# Reading a minibinder's interface with a nitroreductase family protein

The target is a nitroreductase family protein from Pseudomonadota: MNHPIRQLIESRVSANRYDPNRQISDENIAALVDQATRAPSAYNFQNWKFIAVRTPEAKARLKALSYGQQKIADASVAFIVCGTLAAHEHLQRALQPSVEAGIMAQSMADGWVAQATRAHADDPSLQRDEAIRSASLAAMTLILAAEGMGWATGAMGGIDFAGVAREFALAADEVPVLVVTVGHPLPGNWPQKPRKPVHEVIAYV

The starting design is a 79-residue minibinder: MDFDKFSPKAKELLLKIMYTMLEKGEEKFLERIEEALKEAEEAGLSSYEKRGIRFIPDIDGEDEDSLRDVAKFFIKKFS

Predicted structure:
């Protein structure tokens, strides 16, 4: 019998068919985000933001920005998953709970802030790479958490992200990375598609 | 991708692609996109417009029903 996490990884599909009459409570939406934020991030930047789109009006606006894909309206919630730029500017605050818990010396936290600042302050390409990386790790953590709680999910990249930034009033440093739909699946979703053989995607060094 | 910025010729090509999706399905839809790119080049359409036409199959590549939703959206918007 497979370990439960292996079962989720092996059974997960990108759902396109949701029951539009079933909701997910704000309490459970918050629980999903709590789990998503357990994802790793460089320096523990935690440079992510989630917009939970769940009202019919907000879903209609997001659906238009997905060029009319009905699954956004049918899902119980659609998350706009963002990464944030200039994460080094907020790192002191992000690390302070670790210092207060005695996990991390203040001098180590100060050193990490200095190191991250030196690497990121004048490198907008690195800032963007890290924003996308953090958001993608959090999004996959969200997907597995939702699947483990019995919901179906669908990750989407075919989005007018510039339009999302305007329509949902994203700050200049908030990069929308992908949309994750979460909901109650209906029959007729495709099975998980076959993957490339492992030998085509691995190199040993 | 902001399709409202498309010229009338580019919107005409877009609509042909979308009607092909609804009437003839995904295989013919992909063929129509290739034809539309040749027509866009011959008509001197902008790089933005050509990139937008190339983007259409990437909107959702997994589900023909989602592609039909997309086609209906553009037909309603531009016709």

The site is mostly loops. The binder's Phe3, Phe55, Ile59, Val70, Phe73 and Phe74 gather around target Tyr67, and its Met1 makes a backbone hydrogen bond to that residue. Binder Asp60 and Glu62 form salt bridges with target Lys71 and Lys193, respectively.

Nothing here is measured: all structures and binding effects are computational predictions. Each variant is built on, and compared with, the best design so far, called the template. Substitutions are always in the binder.

## 1. Positions 59, 62, 63 and 74

This variant has valine in place of Ile59, arginine in place of Glu62, glutamate in place of Asp63 and tryptophan in place of Phe74. So, variant versus template: the variant is predicted to bind more weakly.

It has no reliable modelled pose, so its contacts are unknown. Arginine could repel target Lys193, which Glu62 attracts, but the changes around target Tyr67 may matter too.

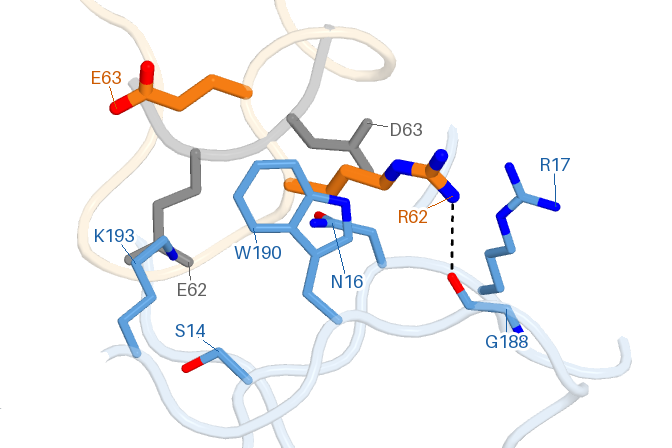
Arg62 and Glu63 near target Asn16, Trp190 and Lys193, with old side chains in gray, new ones in orange and target residues in blue. Each close-up shows one of several predicted models, with close polar atoms joined by dashes; the text goes by what most predictions agree on, which may be fewer bonds.

## 2. Positions 45, 50, 58 and 62

Here we have alanine in place of Leu45, isoleucine in place of Lys50, tyrosine in place of Asp58 and aspartate in place of Glu62. Scoring this combination suggests better binding to the target.

On helix 3, Asp58 only grazes target Gly158, whereas Tyr58 rests on Gly157 and Gly158. Glycines leave backbone exposed, a good surface for a flat ring. In the following loop, the shorter Asp62 keeps the salt bridge to target Lys193 and adds a backbone hydrogen bond to Trp190. Either change could help; positions 45 and 50 make no lasting target contact. All four substitutions enter the template.

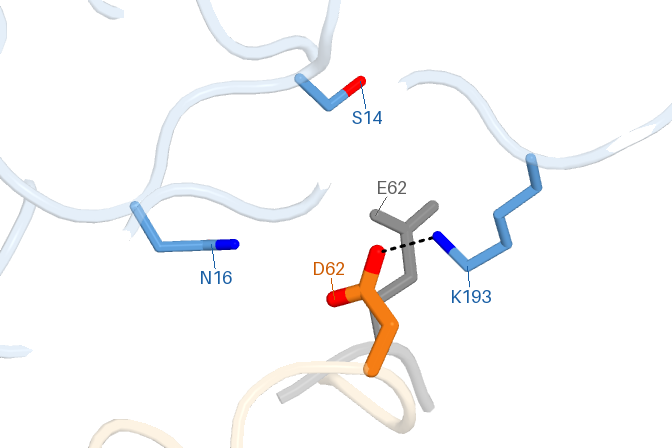
Aspartate in place of Glu62, with target Ser14, Asn16 and Lys193.

## 3. Positions 59, 60, 62 and 73

The binder bearing threonine in place of Ile59, histidine in place of Asp60, leucine in place of Asp62 and asparagine in place of Phe73 is predicted to stick far worse than the template.

Its placement is uncertain. In the template, Ile59 and Phe73 cover target Tyr67, a job that smaller, polar side chains probably do poorly. Leucine also has no charge to offer target Lys193.

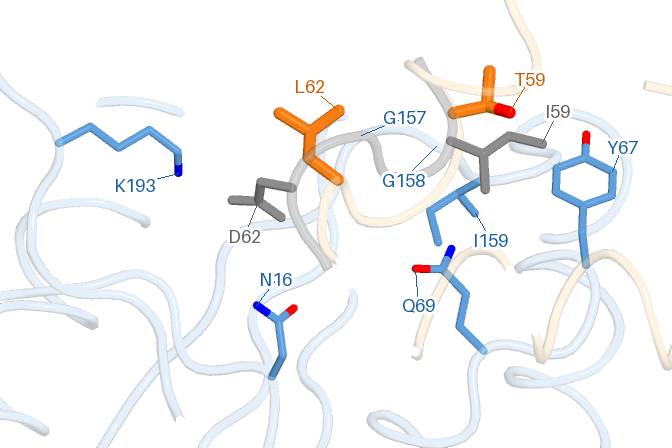
Thr59 and Leu62, laid onto the template's pose, with target Tyr67, Gln69 and Lys193.

## 4. Positions 59, 60, 62 and 74

What valine in place of Ile59, asparagine in place of both Asp60 and Asp62, and leucine in place of Phe74 produce is weaker predicted binding.

Val59 still touches target Tyr67 and makes a backbone hydrogen bond to Gln69, which binder Asp69 now also touches. But Leu74, on helix 4, loses its hold on Tyr67. The neutral asparagines give up the salt bridges to target Lys71 and Lys193, and position 62 loses its bond to Trp190. These losses plausibly outweigh the gains.

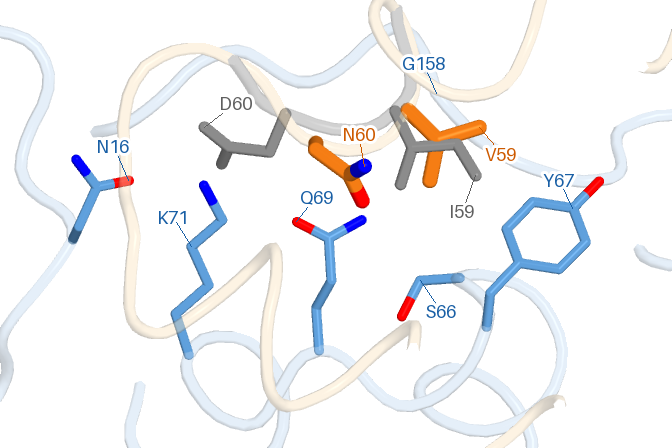
Val59 and Asn60 with target Tyr67, Gln69 and Lys71.

## 5. Positions 60, 62, 63 and 74

With glutamate in place of Asp60, proline in place of Asp62, asparagine in place of Asp63 and tyrosine in place of Phe74, the binder likely binds far more loosely.

Glu60 lies against target Gln69 instead of pairing with Lys71. Pro62 loses target Lys193 and only brushes Trp190, while Asn63 scarcely reaches Asn16. Tyr74 stays on target Tyr67, but the disruption spreads: binder Tyr58 leaves the glycines, Val70 leaves Gln69, and Asp2 approaches the like-charged target Asp160. Proline's rigidity may be reshaping the loop.

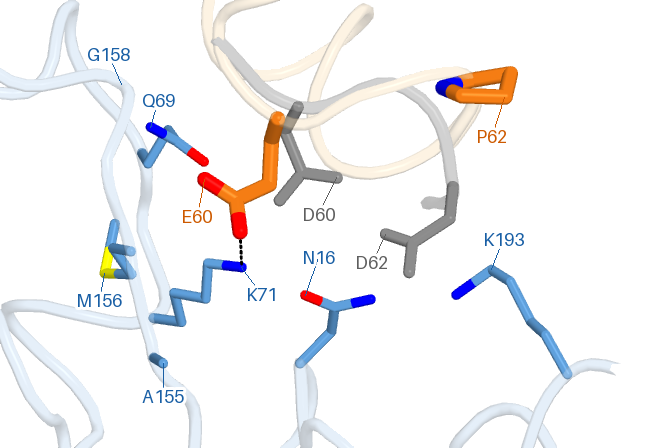
Glu60 and Pro62 with target Gln69, Lys71 and Lys193.

## 6. Positions 1, 55 and 59

In this model, tryptophan in place of Met1, isoleucine in place of Phe55 and arginine in place of Ile59 appear to leave the binder much worse at binding.

No dependable pose emerges. All three original residues contact target Tyr67, so a reasonable guess is that removing a ring and inserting a charge spoils its nonpolar surroundings.

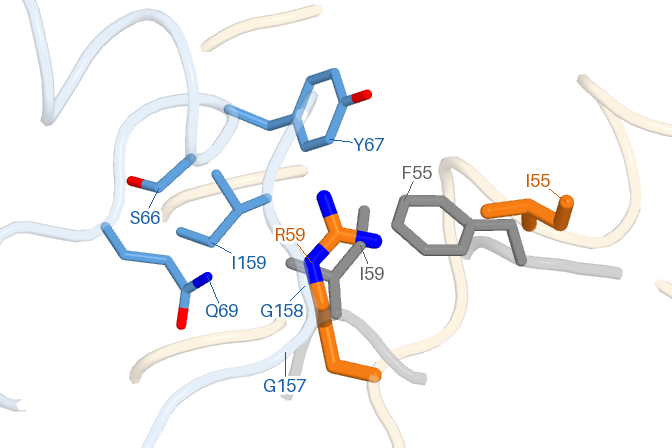
Ile55 and Arg59 with target Tyr67, Gln69 and Gly158.

## 7. Positions 1, 63 and 74

This variant has histidine in place of Met1, glycine in place of Asp63 and asparagine in place of Phe74. Against the template, its predicted binding is far weaker.

The model cannot settle its position. Glycine removes the side chain that lies against target Asn16 and may loosen the loop, while asparagine is a poor stand-in for a ring on target Tyr67.

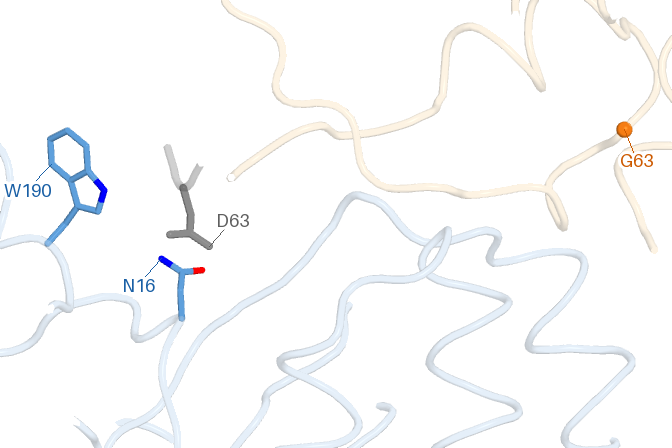
Gly63, laid onto the template's pose, with target Asn16 and Trp190.

## 8. Positions 32, 62 and 73

Scoring glutamine in place of Arg32, methionine in place of Asp62 and tryptophan in place of Phe73 suggests much poorer binding.

There are no trustworthy new contacts to read. Methionine cannot form a salt bridge with target Lys193, and tryptophan may be too bulky where Phe73 meets target Ala64, Tyr67 and Gly68. Arg32, on helix 2, has no stable target contact to lose.

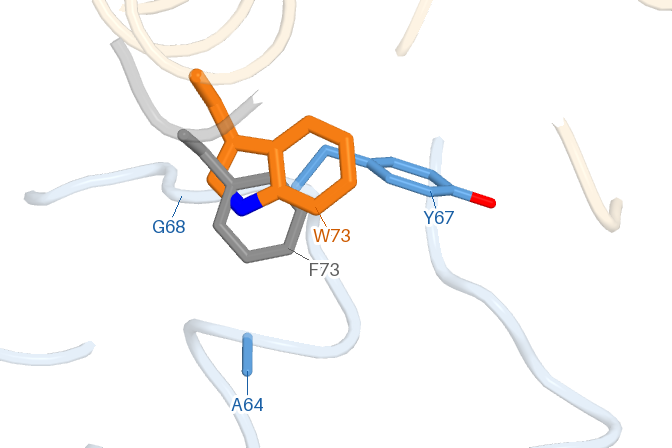
Tryptophan in place of Phe73, with target Ala64, Tyr67 and Gly68.

## 9. Positions 58, 63, 69 and 74

The binder bearing glutamate in place of both Tyr58 and Asp63, asparagine in place of Asp69 and tyrosine in place of Phe74 is expected to stick far worse than the template.

The pose is unresolved. Glu58 takes the ring away from the target glycines, and Asn69 may weaken the hydrogen bond that Asp69 makes to the backbone of target Gln70.

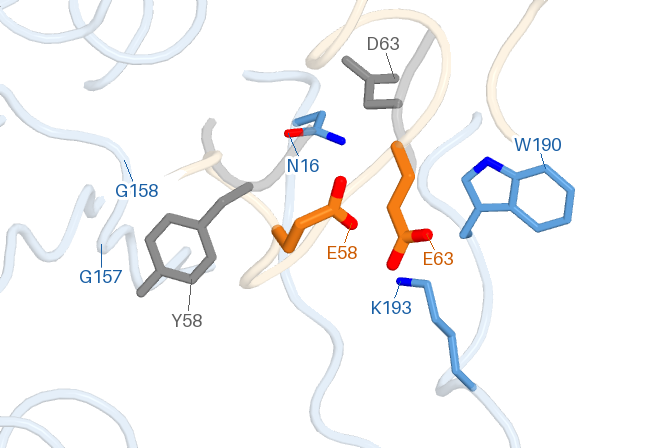
Glu58 and Glu63 with target Asn16, Gly157 and Gly158.

## 10. Positions 62, 66, 69 and 74

What lysine in place of Asp62, alanine in place of Ser66, tyrosine in place of Asp69 and leucine in place of Phe74 produce is much weaker computed binding.

Without a credible pose, we can only reason from the template. Lys62 would face the like-charged target Lys193, and Tyr69 would put a large ring at the polar contact with target Gln70. Binder Ser66 only skims the target, so it has less to lose.

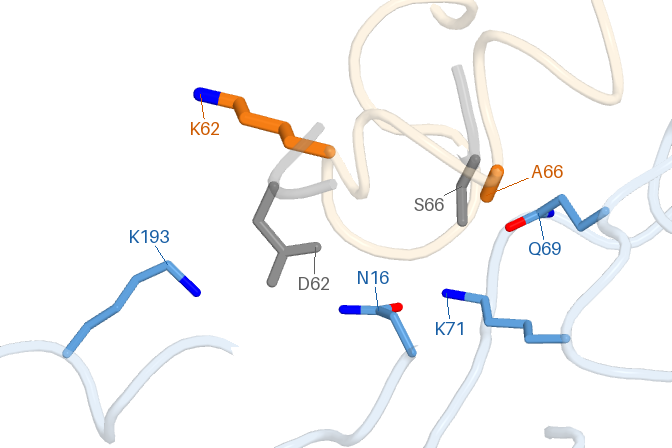
Lys62 and Ala66, laid onto the template's pose, with target Gln69, Lys71 and Lys193.

## 11. Positions 60, 63 and 74

After putting isoleucine in place of Asp60, leucine in place of Asp63 and methionine in place of Phe74, we get a binder that likely binds far more loosely.

Its docking is too uncertain to single out a cause. Together, the substitutions strip negative charge from the region facing target Asn16 and Lys71 and remove a ring from target Tyr67.

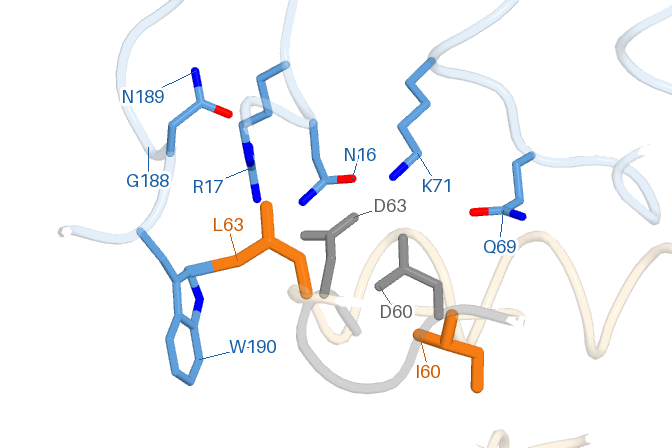
Ile60 and Leu63 with target Asn16, Lys71 and Trp190.

## 12. Positions 55, 58 and 60

In this model, leucine in place of Phe55 and asparagine in place of both Tyr58 and Asp60 appear to leave the binder worse at binding.

Phe55 covers target Tyr67 and Gly158, but Leu55 holds neither. Asn58 just grazes Gly158, and Asn60 trades the salt bridge for faint contact with target Gln69 and Lys71. Binder Asp62 loses its bond to target Trp190, although Asp69 picks up Gln69. Helix 3 seems to need its rings to reach the surface.

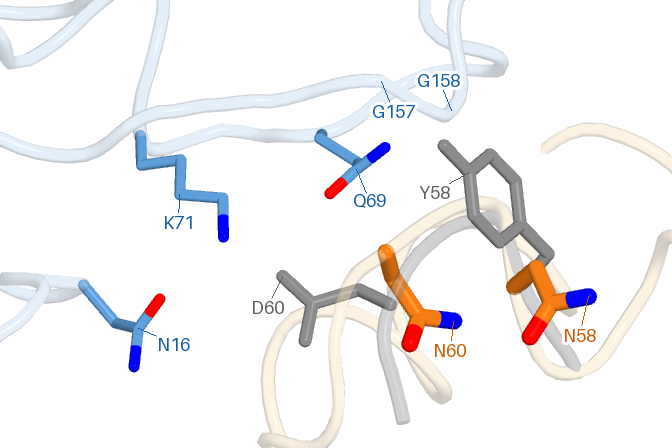
Asn58 and Asn60 with target Lys71, Gly157 and Gly158.

## 13. Positions 58, 60 and 73

This variant has lysine in place of Tyr58, asparagine in place of Asp60 and leucine in place of Phe73. Set against the template, it is predicted to bind far more weakly.

No convincing complex is modelled. Flat rings disappear from both the target's glycine pair and its Tyr67 patch, which could account for the drop.

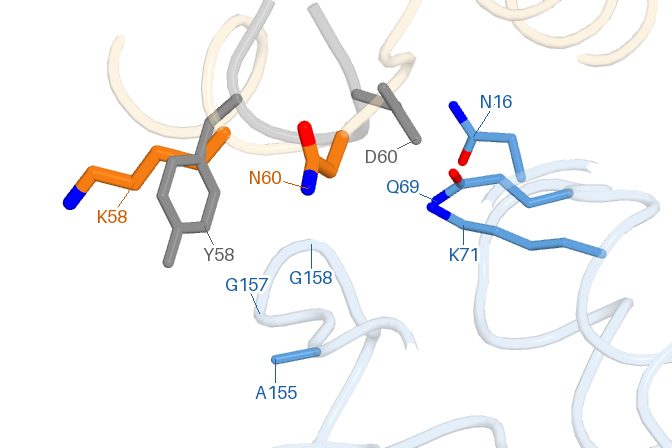
Lys58 and Asn60 with target Lys71, Gly157 and Gly158.

## 14. Positions 3, 58, 62 and 74

Scoring alanine in place of Phe3, methionine in place of Tyr58, histidine in place of Asp62 and leucine in place of Phe74 suggests much poorer binding.

Again the pose is in doubt. Phe3, in the N-terminal loop, and Phe74 both lean on target Tyr67 in the template. Shrinking them, while also giving up the ring at 58 and the acid at 62, probably weakens several anchors at once.

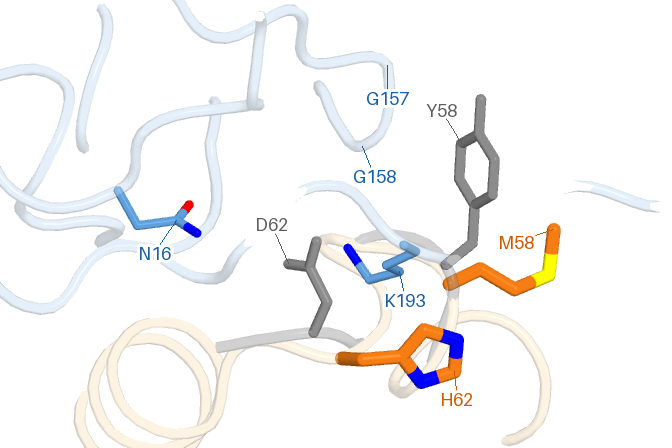
Met58 and His62 with target Gly157, Gly158 and Lys193.

## 15. Positions 26, 43, 60 and 73

The binder bearing phenylalanine in place of Glu26, leucine in place of Ala43, valine in place of Asp60 and tyrosine in place of Phe73 is predicted to stick better than the template.

Tyr73 keeps a ring on target Tyr67 and Gly68, though it lets go of Ala64. Val60 has no persistent target contact, but binder Asp63 takes over the salt bridge to target Lys71, so Asp60 is dispensable here. Binder Ile59 gains target Gly158, and binder Ser66 hydrogen-bonds to target Gln69. This rearrangement may explain the gain, though no single substitution can be credited. Positions 26 and 43 stay off the interface. All four are carried forward.

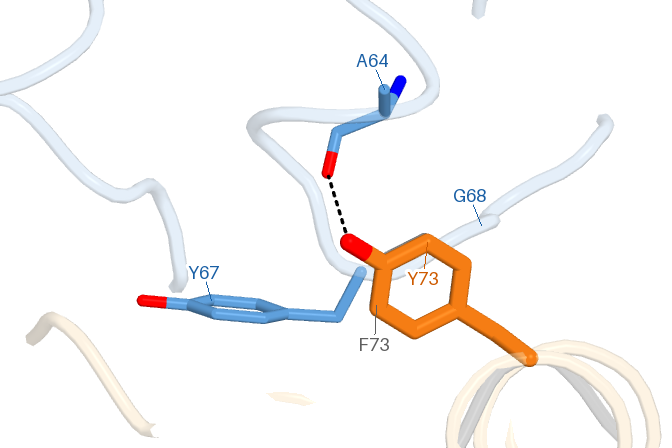
Tyrosine in place of Phe73, with target Ala64, Tyr67 and Gly68.

## 16. Positions 12, 24 and 30

What lysine in place of Glu12, glutamate in place of Lys24 and tyrosine in place of Leu30 produce is tighter predicted binding.

These positions, on helices 1 and 2, make no regular target contact before or after, so the contacts do not explain the result. An effect on the binder's own fold is possible. All three are kept.

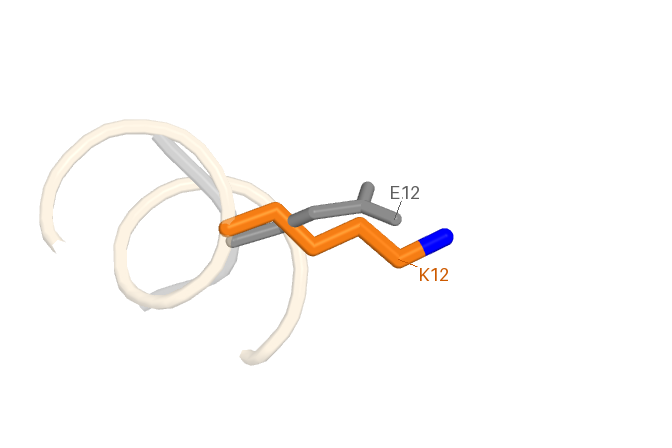
Lysine in place of Glu12, with no target residue close enough to be drawn.

## What this target wants from a binder

The best design overall is variant 16: MDFDKFSPKAKKLLLKIMYTMLEEGFEKFYERIEEALKEAEELGASSYEIRGIRFIPYIVGDDEDSLRDVAKYFIKKFS

It combines the substitutions of variants 2, 15 and 16. Its modelled interface is confident, and its predicted binding is far better than the starting design's.

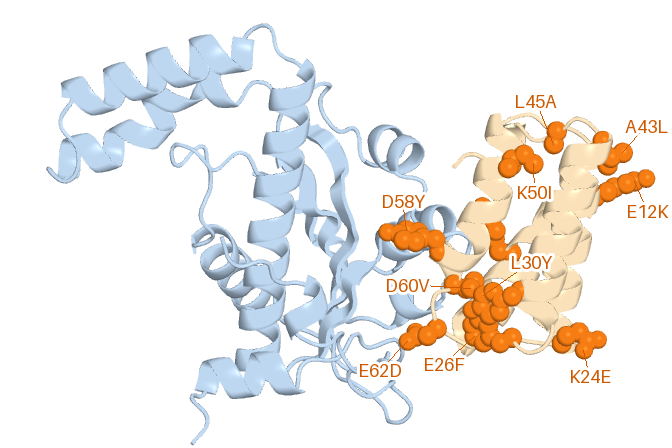
The final complex, with the target in pale blue, the binder in pale orange and side chains that differ from the start as orange spheres.

Substitutions always come in groups here, so preferences at single positions are inferences. The predictions favor surrounding target Tyr67 with aromatic and nonpolar side chains: phenylalanine at binder positions 3, 55 and 74, isoleucine at 59, valine at 70, and tyrosine or phenylalanine at 73. They also favor tyrosine at 58, lying on target Gly157 and Gly158.

The polar part of the site appears to want short acids. In the final model, binder Asp62 pairs with target Lys193 and hydrogen-bonds to Asn16 and Trp190. Binder Asp63 pairs with target Lys71, and Asp65 with Arg17, while binder Ser66 and Asp69 hydrogen-bond to target Gln69 and Gln70, respectively. Position 60 need not be acidic when Asp63 serves Lys71.

The predictions argue against neutral or positive residues at 62, against small or polar replacements in the cluster around target Tyr67, and against trading away the rings at 55 and 58. Every variant that alters Ile59, Asp63 or Phe74 is predicted to bind more weakly, even when the replacement is chemically similar.